The starting design is a 77-residue minibinder that lays two helices against a bacteriocin immunity protein from a Candidatus Pacearchaeota archaeon. The target sequence may be just one domain of that protein.

Target: MAKNDYEKKTAKEMLNLVEQYIKSQDKKPFAEKLNKLSNDVYYKNQSRVSQKMIDLSLAIHSFTQACLSGGRFQDLEEFVPDLKEIIGG

Starting design: MTLEEVKAEMRREMYLVYLDLQFIHEHLFKTRELLEKHKDKFSEEQQRRIREGLDAIEEDVDKKDDAALEIIKVLKQ

Predicted structure:
């Protein structure tokens, strides 16, 4: 119950930020928020989420770090289906 | 371990490799910032050599980014 509530709430927040990131010309503010949120899930809150969410958070953290650091990445759209699955489950 | 479990573990390691590459980008950026802020302390030749080295490293890191992302892509199939 509590584990599922935290996971769904956090996935909803991530999805909202991902959708804003995709729509925005200035991607940095949303990348920064996603980077922090995904960092917190991966490094501080693994016991509160599923393995799927742990793996997704590492991926989102990595891609948002690339955005912030000037690295090569593709867009965040590829993570939307996984976030929706976690929210719906 | 199943094949899917192996792929998932390999993906995790490759995401961590890719994340490390991003910190290299960050350090290259900070070095460029320091050079531009303090360029009057360097000769034109020193500036050129530093920029050439930074450009060369950046190009290699971009290629490694692409390679890591390709490995991750293969591991999702």
């Amino acid at each position: 119950m509590a584990k599922n509530d935290y996971e769904k709430k956090t996935a909803k927040e991530m999805l909202n930020l991902v959708e804003q990131y995709i729509k925005s010309q200035d991607k940095k503010p949303f990348a920064e928020k996603l980077n922090k949120l995904s960092n917190d899930v991966y490094y501080k809150n693994q016991s509160r989420v599923s393995q799927k969410m742990i793996d997704l958070s590492l991926a989102i953290h990595s891609f948002t770090q690339a955005c912030l650091s000037g690295g090569r990445f593709q867009d965040l759209e590829e993570f939307v289906p996984d976030l929706k699955e976690i929210i719906g489950g | 371990m199943t094949l899917e479990e192996v792929k998932a573990e390999m993906r995790r390691e490759m995401y961590l490799v890719y994340l490390d590459l991003q910190f290299i980008h960050e350090h290259l950026f900070k070095t460029r910032e320091l050079l531009e802020k303090h360029k009057d302390k360097f000769s034109e030749e020193q500036q050129r050599r530093i920029r050439e080295g930074l450009d060369a490293i950046e190009e290699d890191v971009d290629k490694k980014d692409d390679a890591a992302l390709e490995i991750i892509k293969v591991l999702k199939q």

The binder's first helix, from R12 to H25, runs along the target helix bearing D55, L58, S62, F63 and Q65. On its second helix, D62, D65 and D66 gather around the target's loop residue R72, L69 meets target F63, and K76 pairs with target E78. Every structure here, and every gain, loss or tie, is a computational estimate rather than a measurement.

All edits are to the binder. Each variant is made from, and compared with, the baseline, meaning the best design so far.

## Variant 1

Y15 rests against target L58, A59 and F63, with a backbone hydrogen bond to target S62, while E26 only grazes target Q65 and S69. Y15M with E26A: keep or toss, binding-wise?

Keep; predicted binding improves, and this becomes the baseline. M15 lies against target L58, A59, S62 and F63, without the hydrogen bond, and A26 just brushes target S69. Binder R12 also reaches target Q51, and binder L19 reaches target S62. Flexible methionine may fit this largely nonpolar patch better than a rigid ring, though either edit could be responsible.

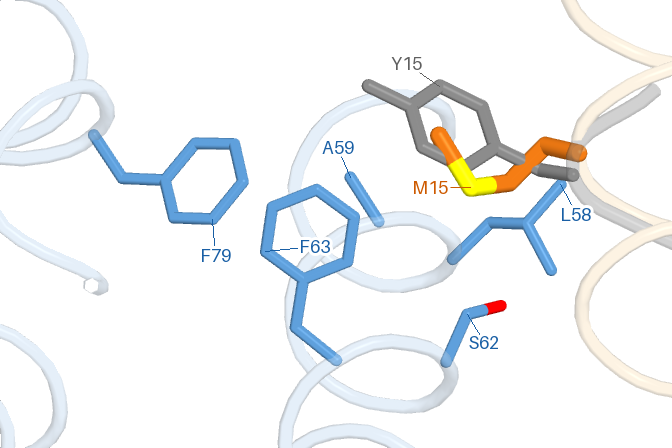
Y15M beside target L58, A59, S62, F63 and F79, with the old side chain gray, the new one orange and the target's residues blue. These views use one predicted model apiece and draw its polar contacts as dashes; the description keeps to bonds found in a majority of the models.

## Variant 2

M15 covers the patch around target L58 and F63, F23 leans on target Q65, D66 forms a salt bridge with target R72, and F29 has no steady partner. Is the set M15A, F23Q, F29L and D66E an upgrade?

No, a large predicted downgrade, with no reliable placement on the target. Alanine probably leaves the patch underfilled, but the other edits may contribute.

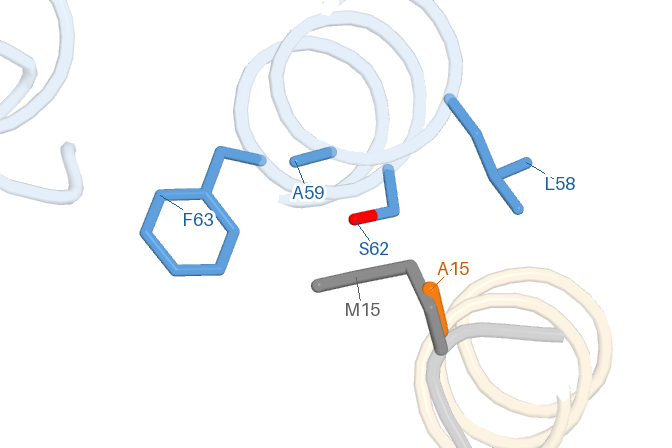
M15A with target L58, A59, S62 and F63.

## Variant 3

K37 makes no lasting contact with the target. Suppose someone swapped in K37Q. Would that be an upgrade for binding?

No, more of a predicted wash, and the baseline stays. Q37 is likewise off the interface, which probably explains the tie. Binder Y18 gains a hydrogen bond to target Q74, with no evident benefit.

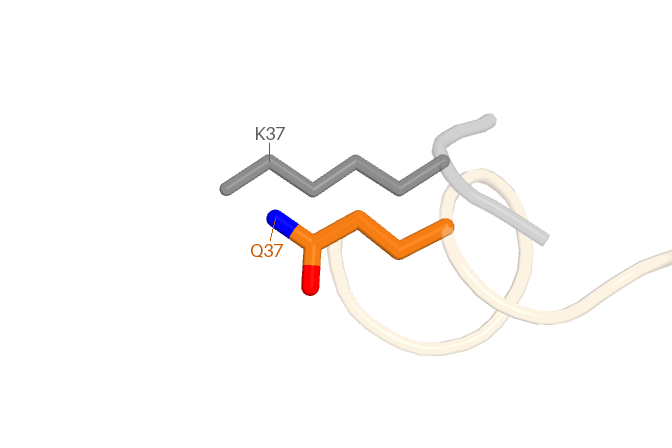
K37Q, with no target residue close enough to draw.

## Variant 4

K76 forms a salt bridge with target E78. K76H: keep or toss?

Toss; predicted binding worsens sharply, and the binder has no dependable position. Histidine is shorter than lysine and mostly uncharged at neutral pH, so it is probably a poor partner for the glutamate.

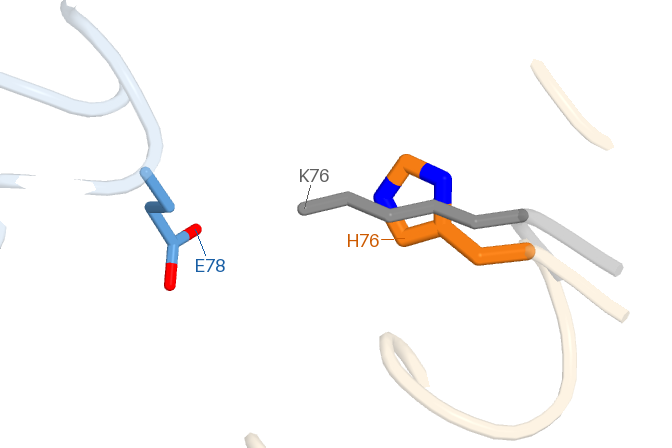
K76H and target E78.

## Variant 5

Y18 sits against target S62 and F63, and Q22 against target Q65 and A66. Is Y18D with Q22L an upgrade?

No, it is computed to be a large downgrade, and how the chains meet becomes uncertain. Aspartate puts a charge where a ring met target F63, and leucine removes a polar amide. Either could hurt, and this variant cannot separate them.

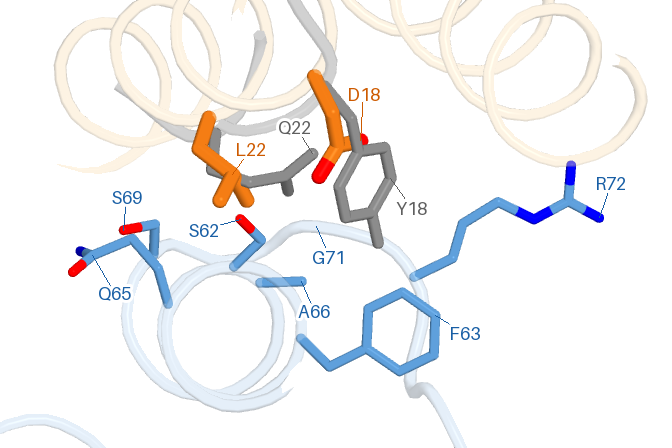
Q22L and Y18D laid onto the earlier design's pose, near target S62, F63, Q65 and A66.

## Variant 6

Suppose someone swapped in Y18K alone, replacing the ring that touches target S62 and F63. Would that be an upgrade for binding?

No, a steep predicted downgrade, with no credible complex. This time the loss belongs to position 18. Lysine lacks tyrosine's flat face and brings a positive charge near target R72. Since the aspartate variant also fares badly, losing the ring may matter more than the sign of the charge.

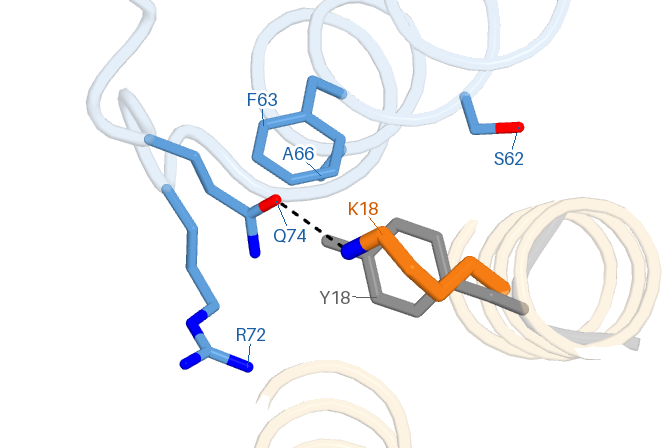
Y18K among target S62, F63, A66, R72 and Q74.

## Variant 7

R12 touches target Q51 and forms a salt bridge with target D55. Y18 meets target S62 and F63, Q22 meets target Q65 and A66, and F29 has no regular contact. R12E, Y18P, Q22I and F29Y: keep or toss?

Toss; predicted binding is far worse, and no arrangement is convincing. Glutamate would face a like charge at target D55, while proline both removes the ring and tends to disrupt a helix. Neither suspect is isolated.

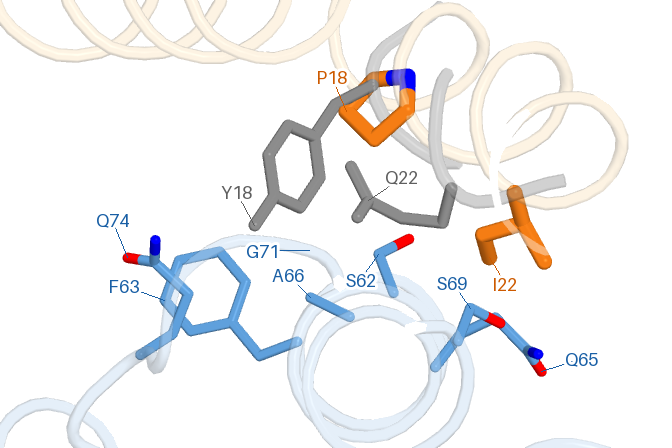
Q22I and Y18P laid onto the earlier design's pose, near target S62, F63, Q65 and A66.

## Variant 8

R12 pairs with target D55, M15 and L69 both touch target F63, and E58 skims target G70. Is the set R12A, M15K, E58Q and L69F an upgrade?

No, a large modelled downgrade that leaves the binder's placement unresolved. Plausible causes include losing the salt bridge, putting a charge on the nonpolar patch and crowding target F63 with another ring.

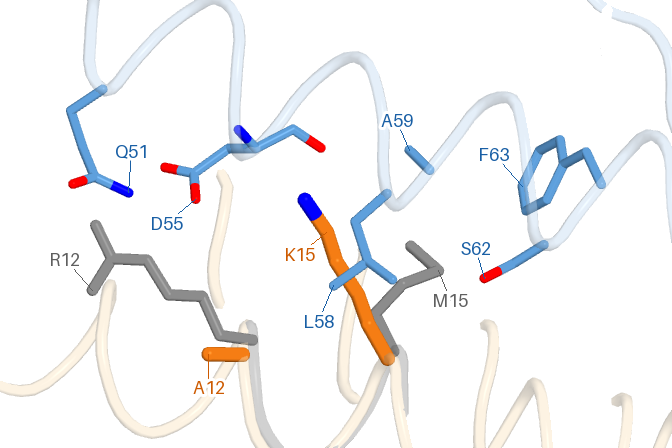
M15K and R12A laid onto the earlier design's pose, near target Q51, D55, L58 and F63.

## Variant 9

Q22 lies against target Q65 and A66. Suppose someone swapped in Q22D. Would that be an upgrade for binding?

No, the prediction is a severe downgrade, with no trustworthy fit. Aspartate is shorter, charged and less favorable in a helix. The variants carrying leucine or isoleucine here also fare badly, albeit with other edits, so glutamine's mix of reach and neutral polarity may be what suits this spot.

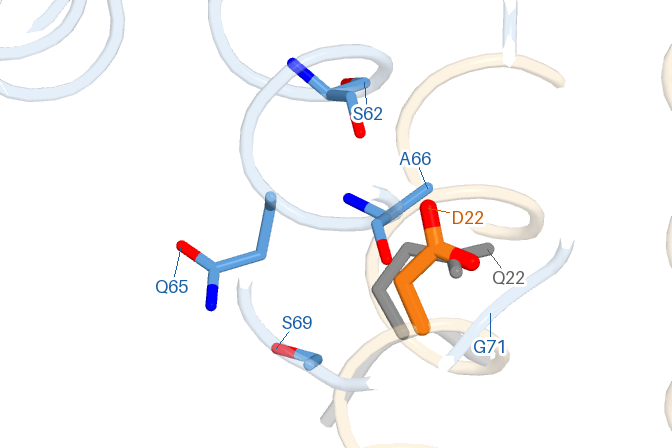
Q22D laid onto the earlier design's pose, near target S62, Q65, A66, S69 and G71.

## Variant 10

E58 makes only glancing contact with target G70, while K30, K37 and E45 have no steady partners. K30N, K37Q, E45D and E58K: keep or toss?

Keep; computed binding improves, and all four edits enter the baseline. K58 hydrogen-bonds to the backbone of target G70, as a long donor side chain can do with a loop carbonyl. The other three remain off the interface, and K37Q alone is neutral, so E58K is the likeliest contributor, though it is not tested separately.

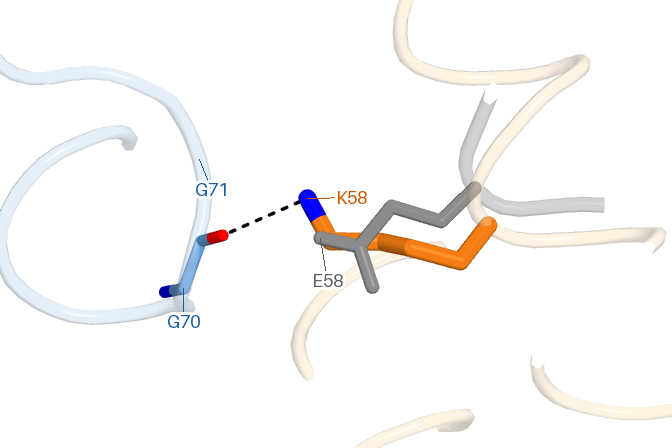
E58K beside target G70 and G71.

## Variant 11

A26 just brushes target S69. Is A26Q an upgrade?

Yes, a predicted upgrade, and the new baseline. Q26 hydrogen-bonds to target S69, probably because its amide spans a gap that alanine cannot. Binder Y18 and D65 also gain hydrogen bonds to the backbone of target R72, and binder D62 settles against that residue. The salt bridge from binder K76 to target E78 drops out of this model.

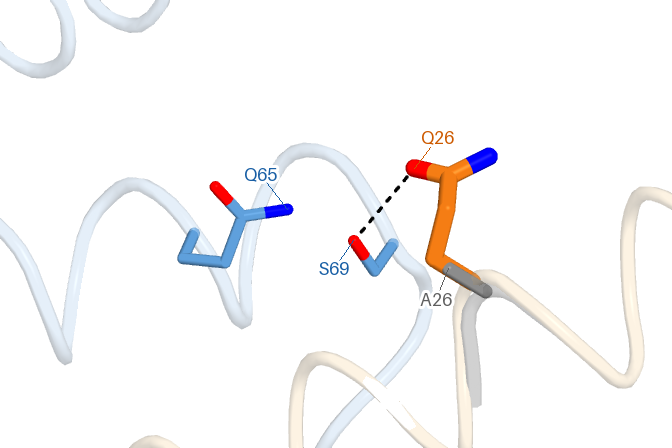
A26Q beside target Q65 and S69.

## Variant 12

L69 nestles against target F63 and F73. Suppose someone swapped in L69Q. Would that be an upgrade for binding?

No, a large predicted downgrade. Q69 leaves both rings and only grazes target Q74. Binder Y18 trades its hydrogen bond to target R72 for one to target Q74, and binder H25 loses target S69 and G70. New contacts from binder Q22 and Q26 to target S69 do not compensate. A polar amide seems ill suited to this aromatic surface.

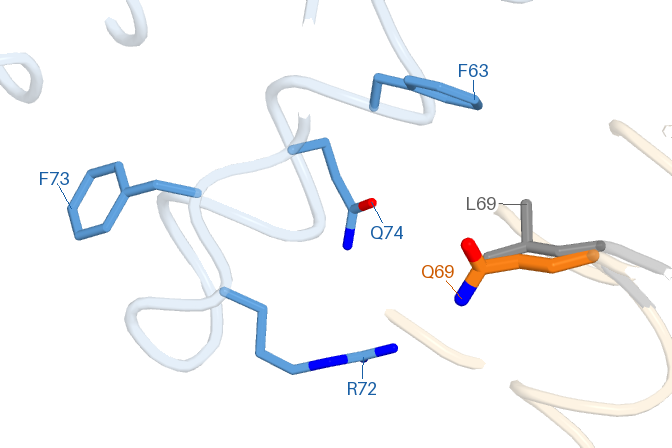
L69Q with target F63, R72, F73 and Q74.

## Variant 13

L19 touches target H61, S62 and Q65, and H25 lies along target S69, G70 and G71. L19F with H25E: keep or toss?

Toss; predicted binding falls a long way, and the complex is no longer well defined. Phenylalanine may be too bulky against the target helix, or glutamate may cover the glycine loop less well than histidine's ring.

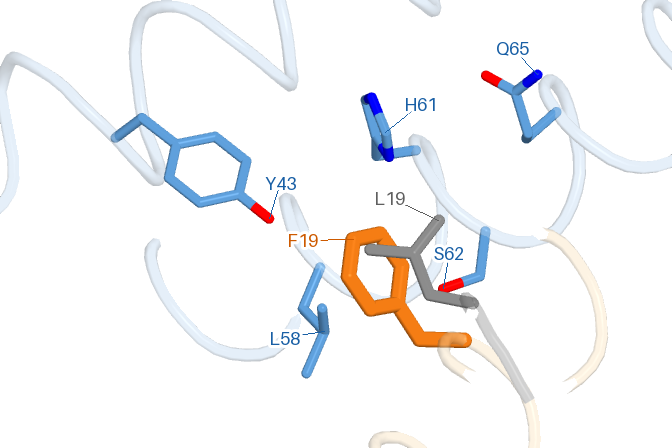
L19F among target Y43, L58, H61, S62 and Q65.

## Variant 14

D40 has no steady contact with the target. Is D40G an upgrade?

No, more of a predicted sidegrade, so it is not carried forward. G40 also stays clear of the target, which probably accounts for the tolerance. Binder H25 loses its contact with target G70 at no apparent cost.

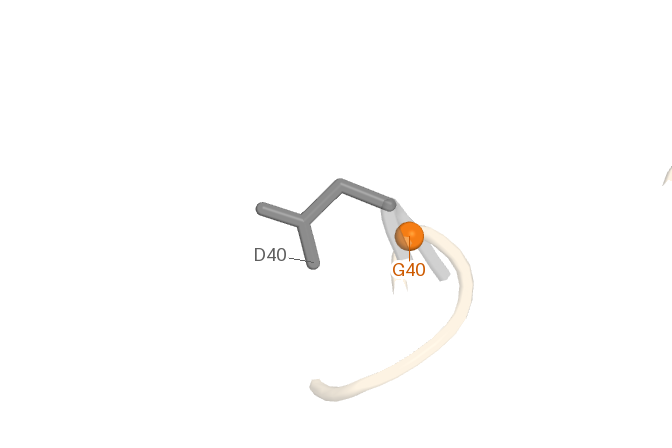
D40G, with no target residue near enough to show.

## Variant 15

L69 rests against target F63 and F73, while F29, K41 and D60 have no lasting partners. Suppose someone swapped in F29S, K41L, D60E and L69M. Would that be an upgrade for binding?

Yes, a computed upgrade, and all four join the baseline. M69 keeps both aromatic neighbors, and the other three stay off the interface. Binder Y18 gains contact with target A66 and F73, and its hydrogen bond moves from the backbone of target R72 to that of F73. Methionine, nonpolar but pliable, may let this cluster settle more closely, though the credit belongs to the group.

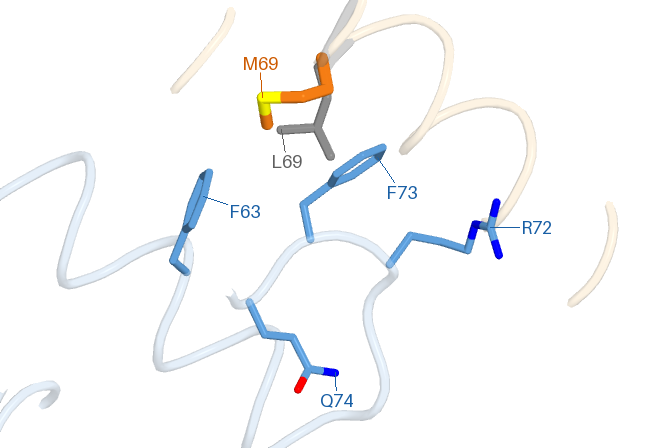
L69M with target F63, R72, F73 and Q74.

## Variant 16

In the current baseline, K76 again forms its salt bridge with target E78. K76E: keep or toss?

Toss; predicted binding worsens. E76 finds no steady partner, and binder D65 and D66 lose contact with target F73, although binder Q22 gains a backbone hydrogen bond to target S69. As with histidine, losing the positive charge is the likely problem. The contacts do not explain why histidine, on an earlier baseline, costs more than charge reversal.

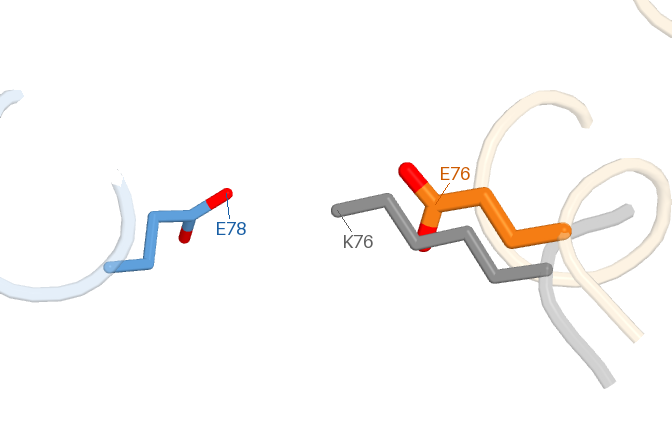
K76E and target E78.

## Variant 17

R12 pairs with target D55, Q22 meets target Q65 and A66, D66 pairs with target R72 and touches target F73, and M69 rests against target F63 and F73. Is the set R12K, Q22L, D66E and M69N an upgrade?

No, a large predicted downgrade, without a reliable bound arrangement. R12K and D66E preserve charge but alter geometry. The stronger suspects are M69N, which echoes the polar L69Q, and Q22L, which removes a glutamine already shown to be sensitive.

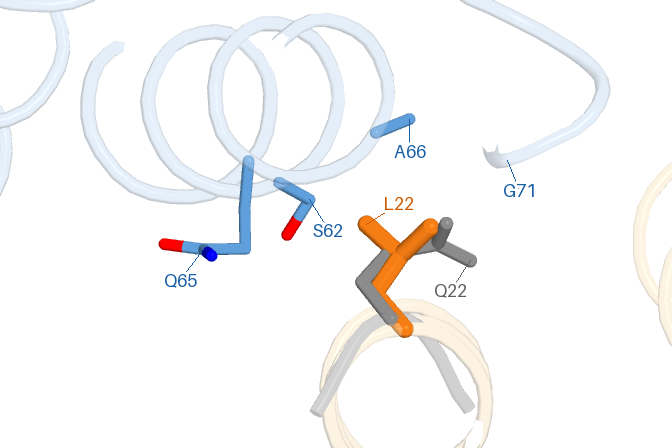
Q22L laid onto the earlier design's pose, near target S62, Q65, A66 and G71.

## The resulting design

The best design is variant 15, which is predicted to bind far better than the start and has a confidently modelled interface. Its net edits are Y15M, E26Q, F29S, K30N, K37Q, K41L, E45D, E58K, D60E and L69M.

Final design: MTLEEVKAEMRREMMLVYLDLQFIHQHLSNTRELLEQHKDLFSEDQQRRIREGLDAIKEEVDKKDDAAMEIIKVLKQ

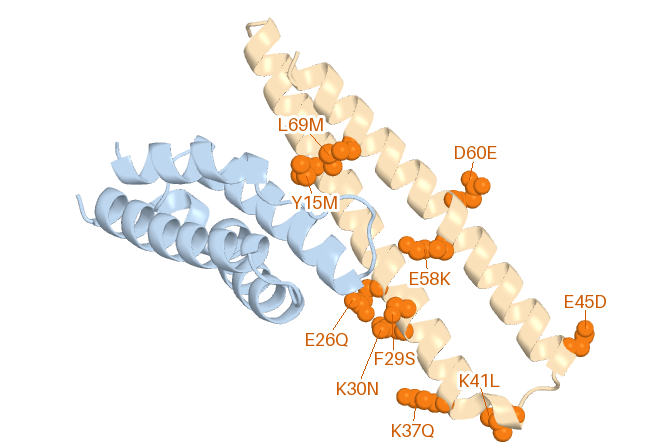
The whole final complex, with the target pale blue, the binder pale orange and side chains that differ from the start as orange spheres.

## What this target wants

The predictions favor a nonpolar center around target L58, F63 and F73, supplied by binder M15, Y18 and methionine or leucine at 69, with L16 and L19 alongside. Y18 is aromatic and also hydrogen-bonds to the target's loop.

Around that center, they favor neutral glutamines: binder Q22 against target Q65 and A66, and binder Q26 reaching target S69. Binder H25 and K58 meet the loop at target G70. Complementary charges complete the interface, with binder R12 facing target D55, binder D62, D65 and D66 around target R72, and binder K76 facing target E78.

Single edits give the firmest evidence, supporting glutamine over alanine at 26 and warning against lysine at 18, aspartate at 22, glutamine at 69, and histidine or glutamate at 76. Shrinking or charging M15, enlarging L19 and replacing R12 or H25 also look risky, but appear only in combinations. Away from the interface, the edits at 37 and 40 make little predicted difference on their own.